# Nanobody variants against YuzD

The target is the putative disulfide oxidoreductase YuzD from Bacillales.

Target sequence: MIVIKVYGAEKKCPSCVNLPSSRETAEWLEAAIQRKYPEDTPEVEHIDIEDRSSGKDPVAEKVRQEEYFYPLVTVNGTVVAEGNPRLKVIYKEIDKTKEYRSDTTAK

Starting nanobody, numbered sequentially rather than by an antibody scheme: QVQLAESGGGLVQPGGSLRLSCSASGGRYNFQYEGWYRQAPGKQRELVASINLMFEETTNYADSVKGRFTISRDNVEKRVYLEMNNLKPEDTAVYYCNAINSRGEYWGQGTQVTVSS

Here is the predicted structure of the unmutated complex.
Amino acid sequence: MIVIKVYGAEKKCPSCVNLPSSRETAEWLEAAIQRKYPEDTPEVEHIDIEDRSSGKDPVAEKVRQEEYFYPLVTVNGTVVAEGNPRLKVIYKEIDKTKEYRSDTTAK
Amino acid sequence: QVQLAESGGGLVQPGGSLRLSCSASGGRYNFQYEGWYRQAPGKQRELVASINLMFEETTNYADSVKGRFTISRDNVEKRVYLEMNNLKPEDTAVYYCNAINSRGEYWGQGTQVTVSS
Repeated sequence: MIVIKVYGAEKKCPSCVNLPSSRETAEWLEAAIQRKYPEDTPEVEHIDIEDRSSGKDPVAEKVRQEEYFYPLVTVNGTVVAEGNPRLKVIYKEIDKTKEYRSDTTAK
Repeated sequence: QVQLAESGGGLVQPGGSLRLSCSASGGRYNFQYEGWYRQAPGKQRELVASINLMFEETTNYADSVKGRFTISRDNVEKRVYLEMNNLKPEDTAVYYCNAINSRGEYWGQGTQVTVSS
């Protein structure tokens, strides 16, 4: 199963009114992914880095530590976006991951 | 820290053209938003043009500049441009570049554009 995680802060700042929250980013991405991959659809999960439950995710800790800009997007743990997600780049990694899973020989 | 710098301002005749440039000091800043604002004496700062960099790039323009101004960026040089055509006296203002990333919002110090015969 392909899992896409979107990491970022849920809170909107007053000066950021024109920018989506990390949740809105994840919802937008989920809709785009559903349209692009209607069969064997990758799962999209939103991770709020300020939520206590995210403390178990080591990538969320790296984002909290400012190792990355957010929103940070991963495809099965591979970082594909840092700050401004690009659908083309995300789609490319999804397709690469699907090819790998269909090949019974490991790299 | 992130520092933005504008260039390309100056004095121009009505109907003339100018191209403003904005650059950020060294490194990666992963901006989510880049924009141009302007402020004329005695007026509030107003949006002129912006690029939302989330997902696919989308642009927005103030009604007063649509069809005359074009915002663009050079992804290699990490520069943002404002091409201003058919300039009018009411375009006279200090123009500021603006950018936002997950760490904050940043402003340049501004460049003067004066449209006068």

All structures and binding effects here are computational predictions, not experimental measurements.

## Asn52→Ala/Phe55→Leu

Under Asn52→Ala/Phe55→Leu, both in CDR2, predicted binding is better. Asn52 only grazes the target, and Ala makes no lasting contact. Leu55 keeps Phe's contacts with target Thr25, Trp28 and Pro85 and adds Leu29 and Leu87. Backbone hydrogen bonds to target Pro85 and Leu87 replace those from binder positions 53 and 55 to Arg86. Leucine may fit this hydrophobic patch better, though neither replacement is tested alone. This variant becomes the parent.

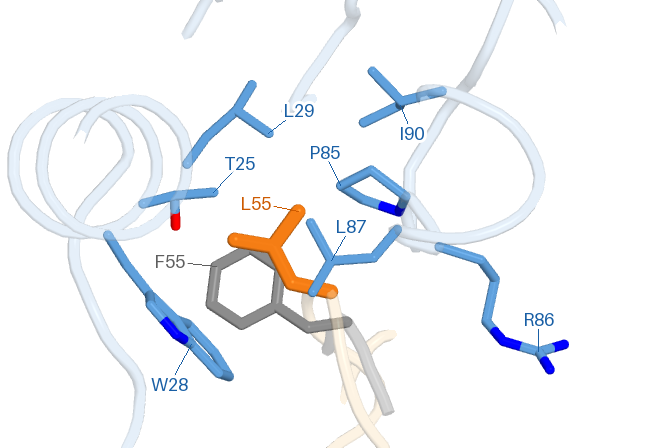
Phe55→Leu beside target Trp28, Leu29, Pro85 and Leu87, with the old side chain gray, the new one orange and target residues blue. Only one of the repeated predictions is pictured each time, with dashes for its possible hydrogen bonds; the description keeps to bonds found in a majority of the models.

## Glu56→Asp

The Glu56→Asp substitution in CDR2 is predicted to be roughly neutral for affinity. Glu lies against target Trp28 and Leu87, while the shorter Asp only brushes Leu87. Those contacts apparently contribute little, and the parent stays.

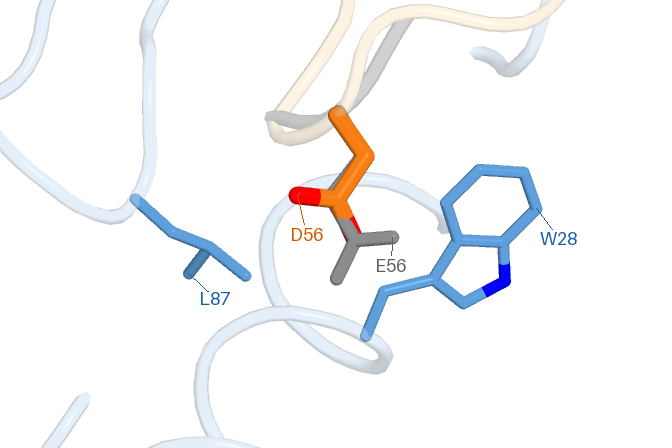
Glu56→Asp with target Trp28 and Leu87.

## Arg28→Phe

Arg28→Phe in CDR1 is computed to be about neutral for binding. Arg touches target Phe69 and forms a salt bridge with Glu82, whereas Phe keeps only a glancing contact with Phe69. The salt bridge seems dispensable, as solvent-exposed ion pairs often are. The parent is unchanged.

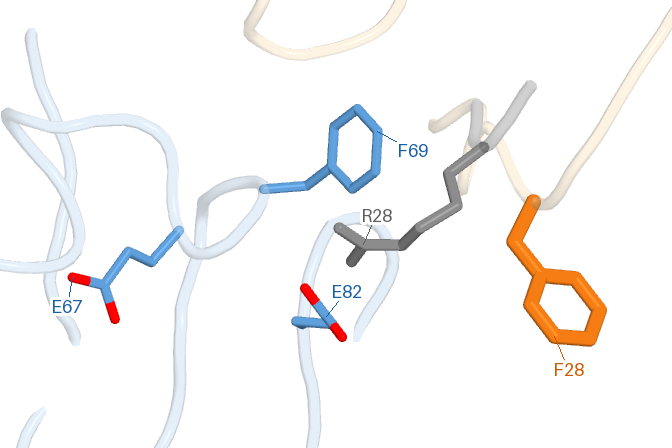
Arg28→Phe near target Glu67, Phe69 and Glu82.

## Phe31→Tyr/Ser102→Met

Modeling suggests that, with Phe31→Tyr in CDR1 and Ser102→Met in CDR3, the binder loses a great deal of affinity. Position 31 keeps its backbone hydrogen bond to target Asn84. Met102 still touches target Tyr70 but cannot reproduce serine's hydrogen bond to its backbone, and binder Asn30 loses its bond to the Glu82 backbone. These losses are plausible causes, but the two replacements cannot be separated. Both are dropped.

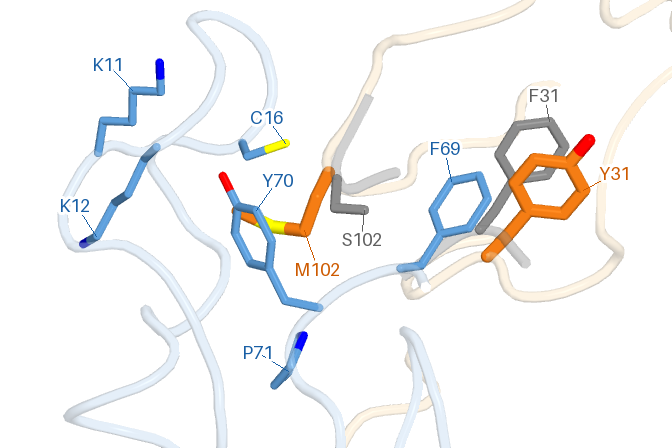
Ser102→Met and Phe31→Tyr, with target Lys11, Phe69, Tyr70 and Pro71.

## Ile100→Val

Our calculations indicate that Ile100→Val in CDR3 favors complex formation. Val keeps Ile's contacts with target Cys13 and Cys16 and gives up Leu19. Meanwhile, binder Tyr33 gains contact with Cys16 and Val17 and a hydrogen bond to the Val17 backbone. Removing a methyl group probably lets this target loop settle closer. This variant is the new parent.

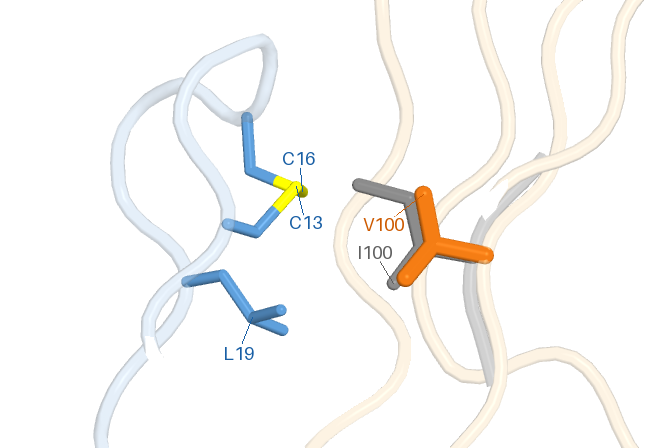
Ile100→Val beside target Cys13, Cys16 and Leu19.

## Ser102→Asn/Glu105→Gln

With Ser102→Asn/Glu105→Gln, both in CDR3, binding is predicted to be worse. Asn102 retains the hydrogen bond to the target's Tyr70 backbone, but the position's backbone bond to Lys11 disappears. Gln105 loses Glu's hydrogen bond to target Ser15, and binder Tyr33 and Tyr37 lose theirs to the Val17 and Ser15 backbones. The hold on this loop appears to loosen, through either replacement or both, so the parent is kept.

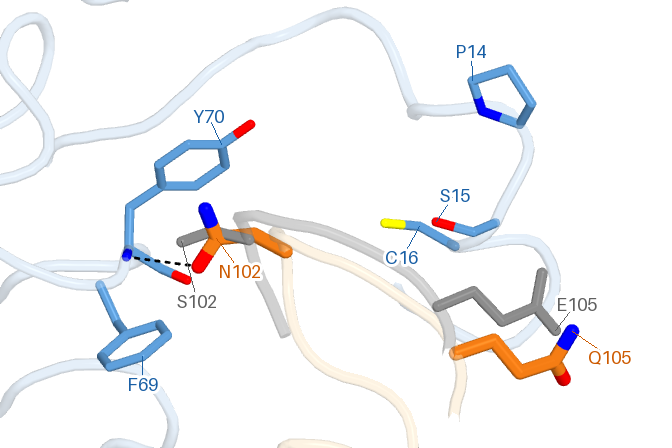
Ser102→Asn and Glu105→Gln with target Ser15, Cys16, Phe69 and Tyr70.

## Ser50→Asn/Val100→Lys

The Ser50→Asn/Val100→Lys pair sharply reduces predicted affinity. In CDR2, Ser50 only skims target Val17, and Asn has no persistent contact. In CDR3, Lys100 leaves the cysteines that Val touches and rests on target Leu19, while binder Tyr33 and Leu47 lose hold of Val17. A long, charged side chain probably suits this nonpolar spot poorly, although Asn50 may share the blame. Neither is kept.

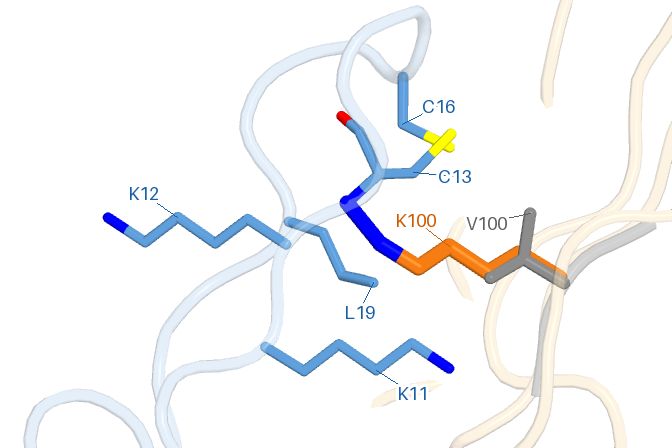
Val100→Lys near target Cys13, Cys16 and Leu19.

## Ala52→Ile

Ala52→Ile in CDR2 is favorable for binding in the model. In the current parent, Ala touches target Leu19. Ile reaches Asn18 as well, and binder Glu56 gains contact with target Trp28. The larger, branched side chain likely fills space that alanine leaves open along the loop. Ile52 is carried forward in the new parent.

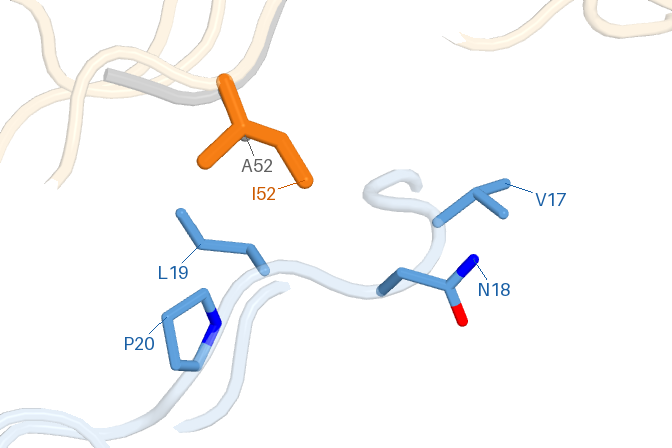
Ala52→Ile alongside target Val17, Asn18, Leu19 and Pro20.

## Gln32→Arg

Modeling suggests that Gln32→Arg in CDR1 costs the binder affinity. Gln touches target Leu19 and hydrogen-bonds to the backbones of Tyr70 and Gly83. Arg keeps only the Tyr70 bond, and binder Tyr33 and Tyr37 lose their hydrogen bonds to the target. Glutamine's amide seems to span this site in a way the longer, charged group cannot. Gln32 stays.

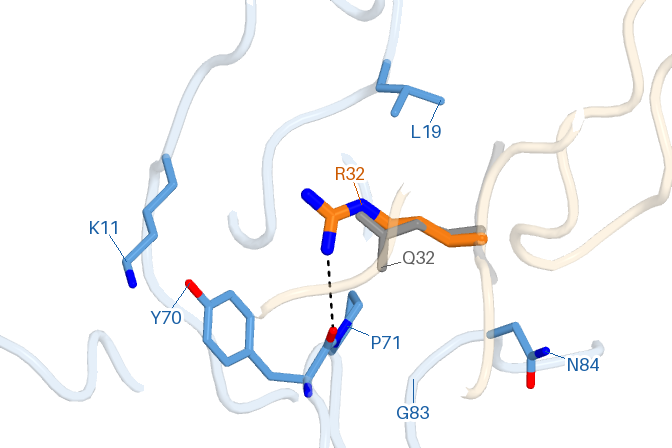
Gln32→Arg among target Leu19, Tyr70, Pro71 and Gly83.

## Tyr29→His

Our calculations indicate that Tyr29→His in CDR1 is essentially neutral toward complex formation. Either ring makes only marginal contact with target Phe69, so there is probably little to gain or lose by the exchange. The parent stands.

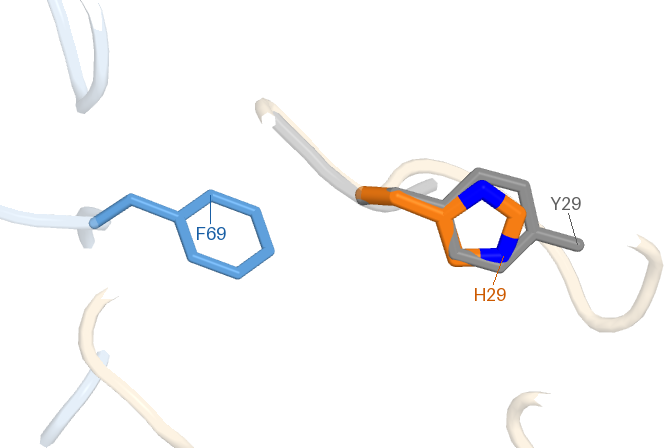
Tyr29→His next to target Phe69.

## Glu105→Asn

Under Glu105→Asn in CDR3, modeled binding is worse. Asn still hydrogen-bonds to target Ser15, as Glu does. However, binder Tyr33 loses its Cys16 contact and its bond to the Val17 backbone, and Tyr37 loses its bond to the Ser15 backbone. The earlier Gln105 variant shows the same losses, hinting that the carboxylate helps position this loop. Glu105 is retained.

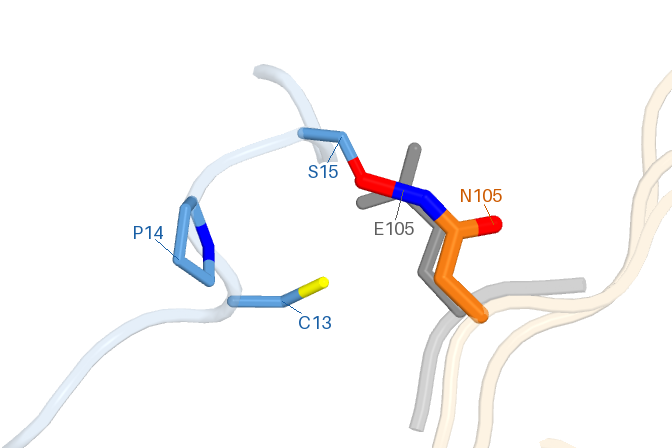
Glu105→Asn beside target Cys13, Pro14 and Ser15.

## Met54→Phe

The Met54→Phe substitution in CDR2 greatly reduces computed affinity. Met nestles among target Pro20, Thr25, Pro71 and Pro85. Phe keeps Pro20 and Thr25 but trades the other prolines for Trp28, and binder Gln32 and Tyr33 lose contacts along the target's Cys16–Leu19 stretch. A rigid ring apparently cannot follow the flexible methionine into this pocket. The variant is set aside.

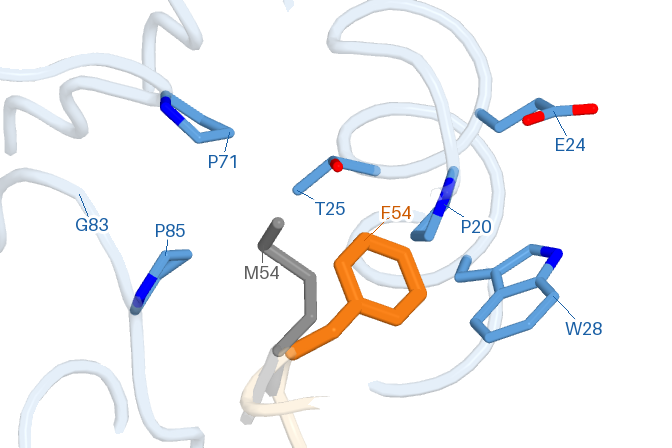
Met54→Phe with target Pro20, Thr25, Trp28, Pro71 and Pro85.

## Asn30→Tyr

Asn30→Tyr in CDR1 is predicted to be unfavorable for binding. Asn lies against target Phe69 and hydrogen-bonds to the Glu82 backbone. Tyr spreads over Phe69, Glu82, Gly83 and Asn84 and bonds to the Glu82 side chain instead, while binder Gln32 loses its bond to Gly83. The broader contact does not seem to repay the lost bonds to the target backbone, and Asn30 remains.

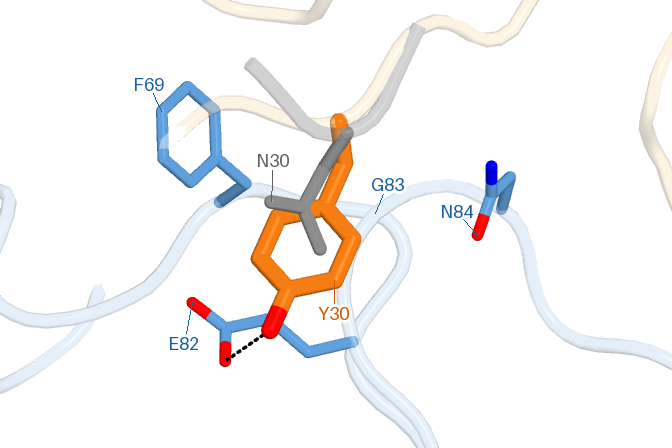
Asn30→Tyr against target Phe69, Glu82, Gly83 and Asn84.

## Leu55→Met

Modeling suggests that the binder loses affinity upon Leu55→Met in CDR2. Met preserves the backbone hydrogen bonds and the contacts with target Thr25, Trp28, Leu29 and Pro85. Like the original Phe, though, it does not rest against Leu87. Leucine's branched tip may be what completes the fit, so the parent keeps it.

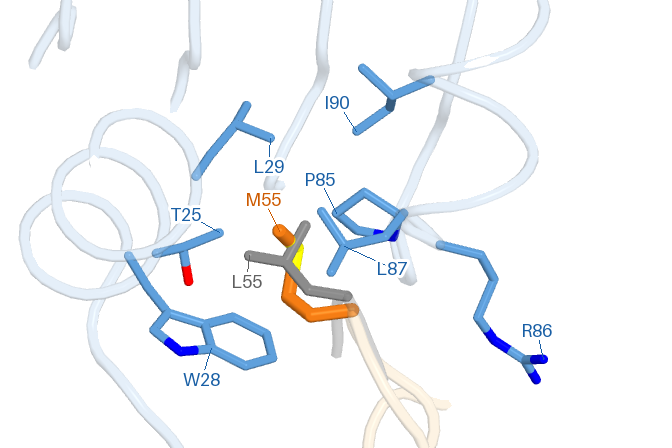
Leu55→Met among target Thr25, Trp28, Leu29, Pro85 and Leu87.

## Arg103→Glu

Our calculations indicate that Arg103→Glu in CDR3 strongly disfavors complex formation. Arg lies along target Glu66 and Phe69 and hydrogen-bonds to the Glu66 backbone. Glu keeps the Phe69 contact but loses that bond and brings a negative charge close to Glu66. Binder Tyr33 also lets go of Cys16 and Val17. Repulsion from this acidic part of the target is a likely cause, and the replacement is discarded.

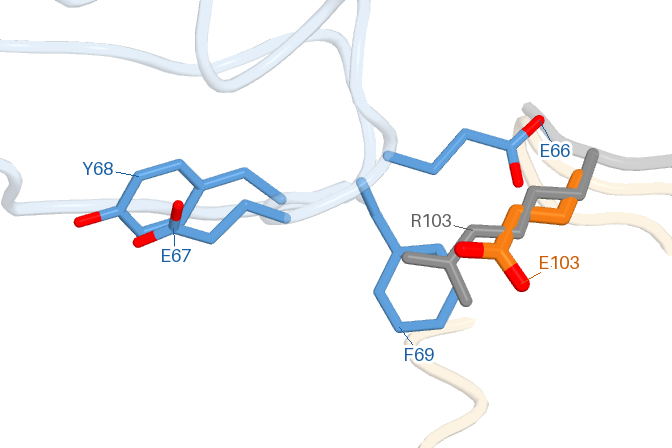
Arg103→Glu near target Glu66, Glu67, Tyr68 and Phe69.

## Tyr29→Phe/Leu53→Gly

Under Tyr29→Phe in CDR1 and Leu53→Gly in CDR2, expected binding is worse. Position 29 loses its faint contact with target Phe69, and position 53 stays at the fringe of Asn84 and Pro85. Elsewhere, binder Asn30 loses its bond to Glu82, Gln32 leaves Leu19, and binder Arg73 comes near the like-charged target Arg86. The direct contacts explain little. Glycine may loosen CDR2, but it is not tested alone. The parent is unchanged.

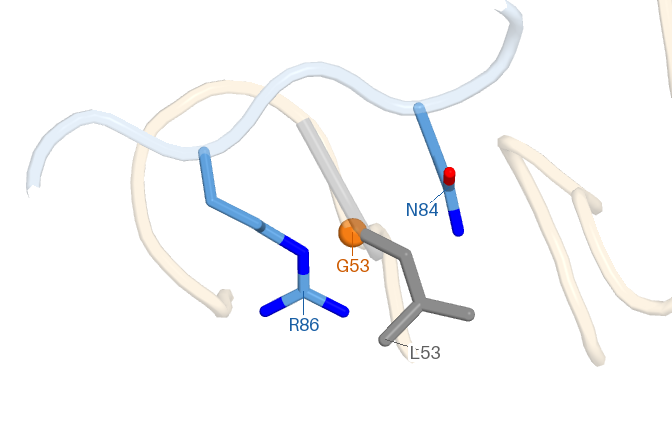
Leu53→Gly beside target Asn84 and Arg86.

## Gln32→Ile

The Gln32→Ile substitution in CDR1 lowers predicted affinity. Ile maintains contact with target Leu19, but its hydrocarbon side chain cannot make Gln's hydrogen bonds to the Tyr70 and Gly83 backbones. Taken with the Arg variant, this suggests that the site needs a polar group able to reach both. Gln32 is kept.

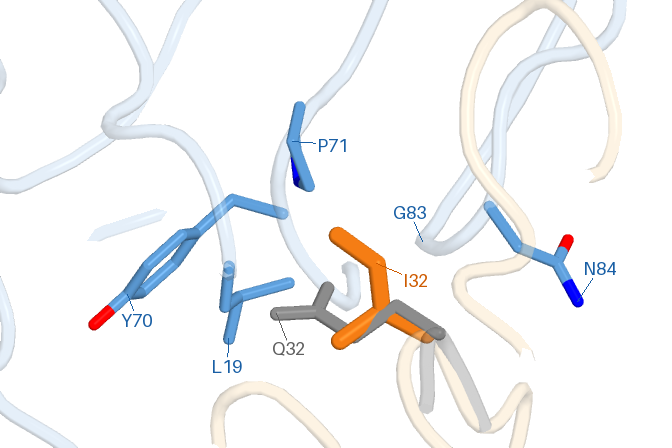
Gln32→Ile with target Leu19, Tyr70, Gly83 and Asn84.

## Asn30→Val

Asn30→Val in CDR1 is computed to be unfavorable for binding. Val touches target Phe69, Gly83 and Asn84 but, like Tyr, forfeits Asn's hydrogen bond to the Glu82 backbone. A new salt bridge between binder Glu57 and target Arg86 does not make up the difference. That backbone bond again looks important, and the parent stays.

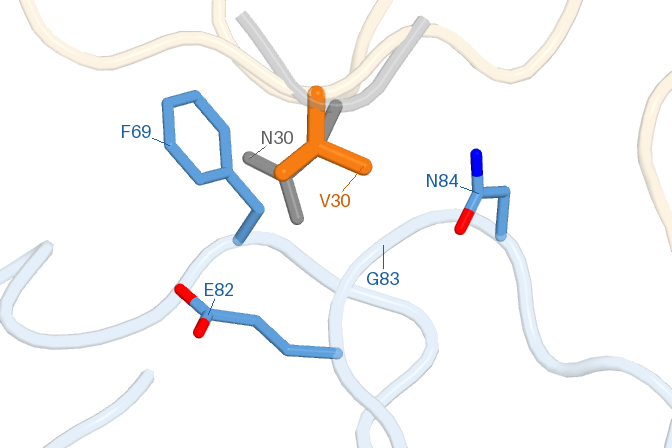
Asn30→Val near target Phe69, Glu82, Gly83 and Asn84.

## Ser102→Asp

Modeling suggests that, upon Ser102→Asp in CDR3, the binder loses affinity. Asp keeps serine's contact and hydrogen bond with target Tyr70 and adds Phe69, while neighboring binder Asn101 loses Phe69. These changes do not clearly explain the result. Since the Met and Asn variants also fare worse, albeit with second replacements, serine's small size may matter. Asp102 is not adopted.

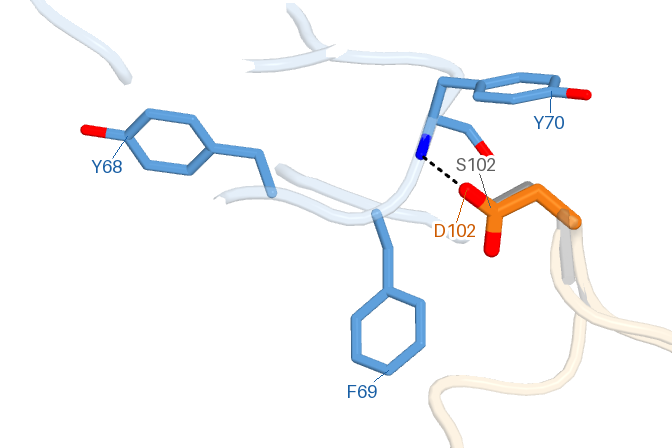
Ser102→Asp beside target Tyr68, Phe69 and Tyr70.

## The resulting design

The best design carries Asn52→Ile/Phe55→Leu/Ile100→Val. It is predicted to bind far better than the starting nanobody, and its interface is modeled with confidence.

Final sequence: QVQLAESGGGLVQPGGSLRLSCSASGGRYNFQYEGWYRQAPGKQRELVASIILMLEETTNYADSVKGRFTISRDNVEKRVYLEMNNLKPEDTAVYYCNAVNSRGEYWGQGTQVTVSS

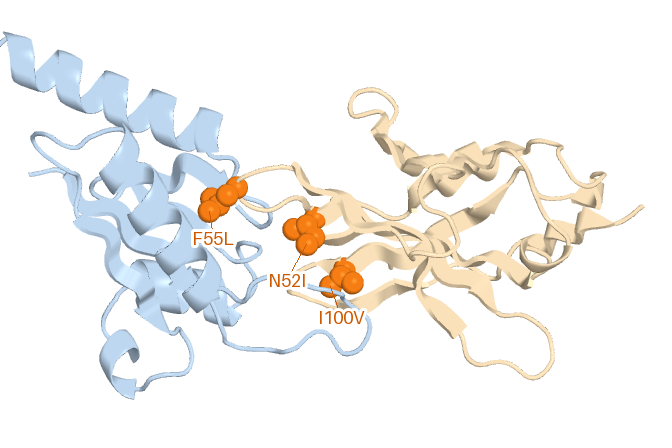
The final complex, with the target pale blue, the binder pale orange and the side chains that differ from the start as orange spheres.

## What YuzD wants from a binder

The predictions favor nonpolar side chains of well-matched shape in CDR2. These are Ile52 against target Asn18 and Leu19, flexible Met54 among the target's prolines, and Leu55 against Trp28, Leu29 and Leu87, with its backbone bonded to Pro85 and Leu87.

At the target's Cys13–Val17 loop, they favor a compact Val100, supported by hydrogen bonds from binder Tyr33, Tyr37 and Glu105. Many of the poorer variants disturb these tyrosine contacts, even when the replacement lies elsewhere.

The remaining anchors are polar side chains that bond to the target backbone: Asn30 to Glu82, Gln32 to Tyr70 and Gly83, a small Ser102 to Tyr70, and a positively charged Arg103 to Glu66.

Binder positions 28, 29 and 56 tolerate the single replacements tried. The predictions argue most strongly against an aromatic ring at 54 and a negative charge at 103, and probably against lysine at 100. They also disfavor trading hydrogen bonds to the target backbone for nonpolar contact at 30 or 32.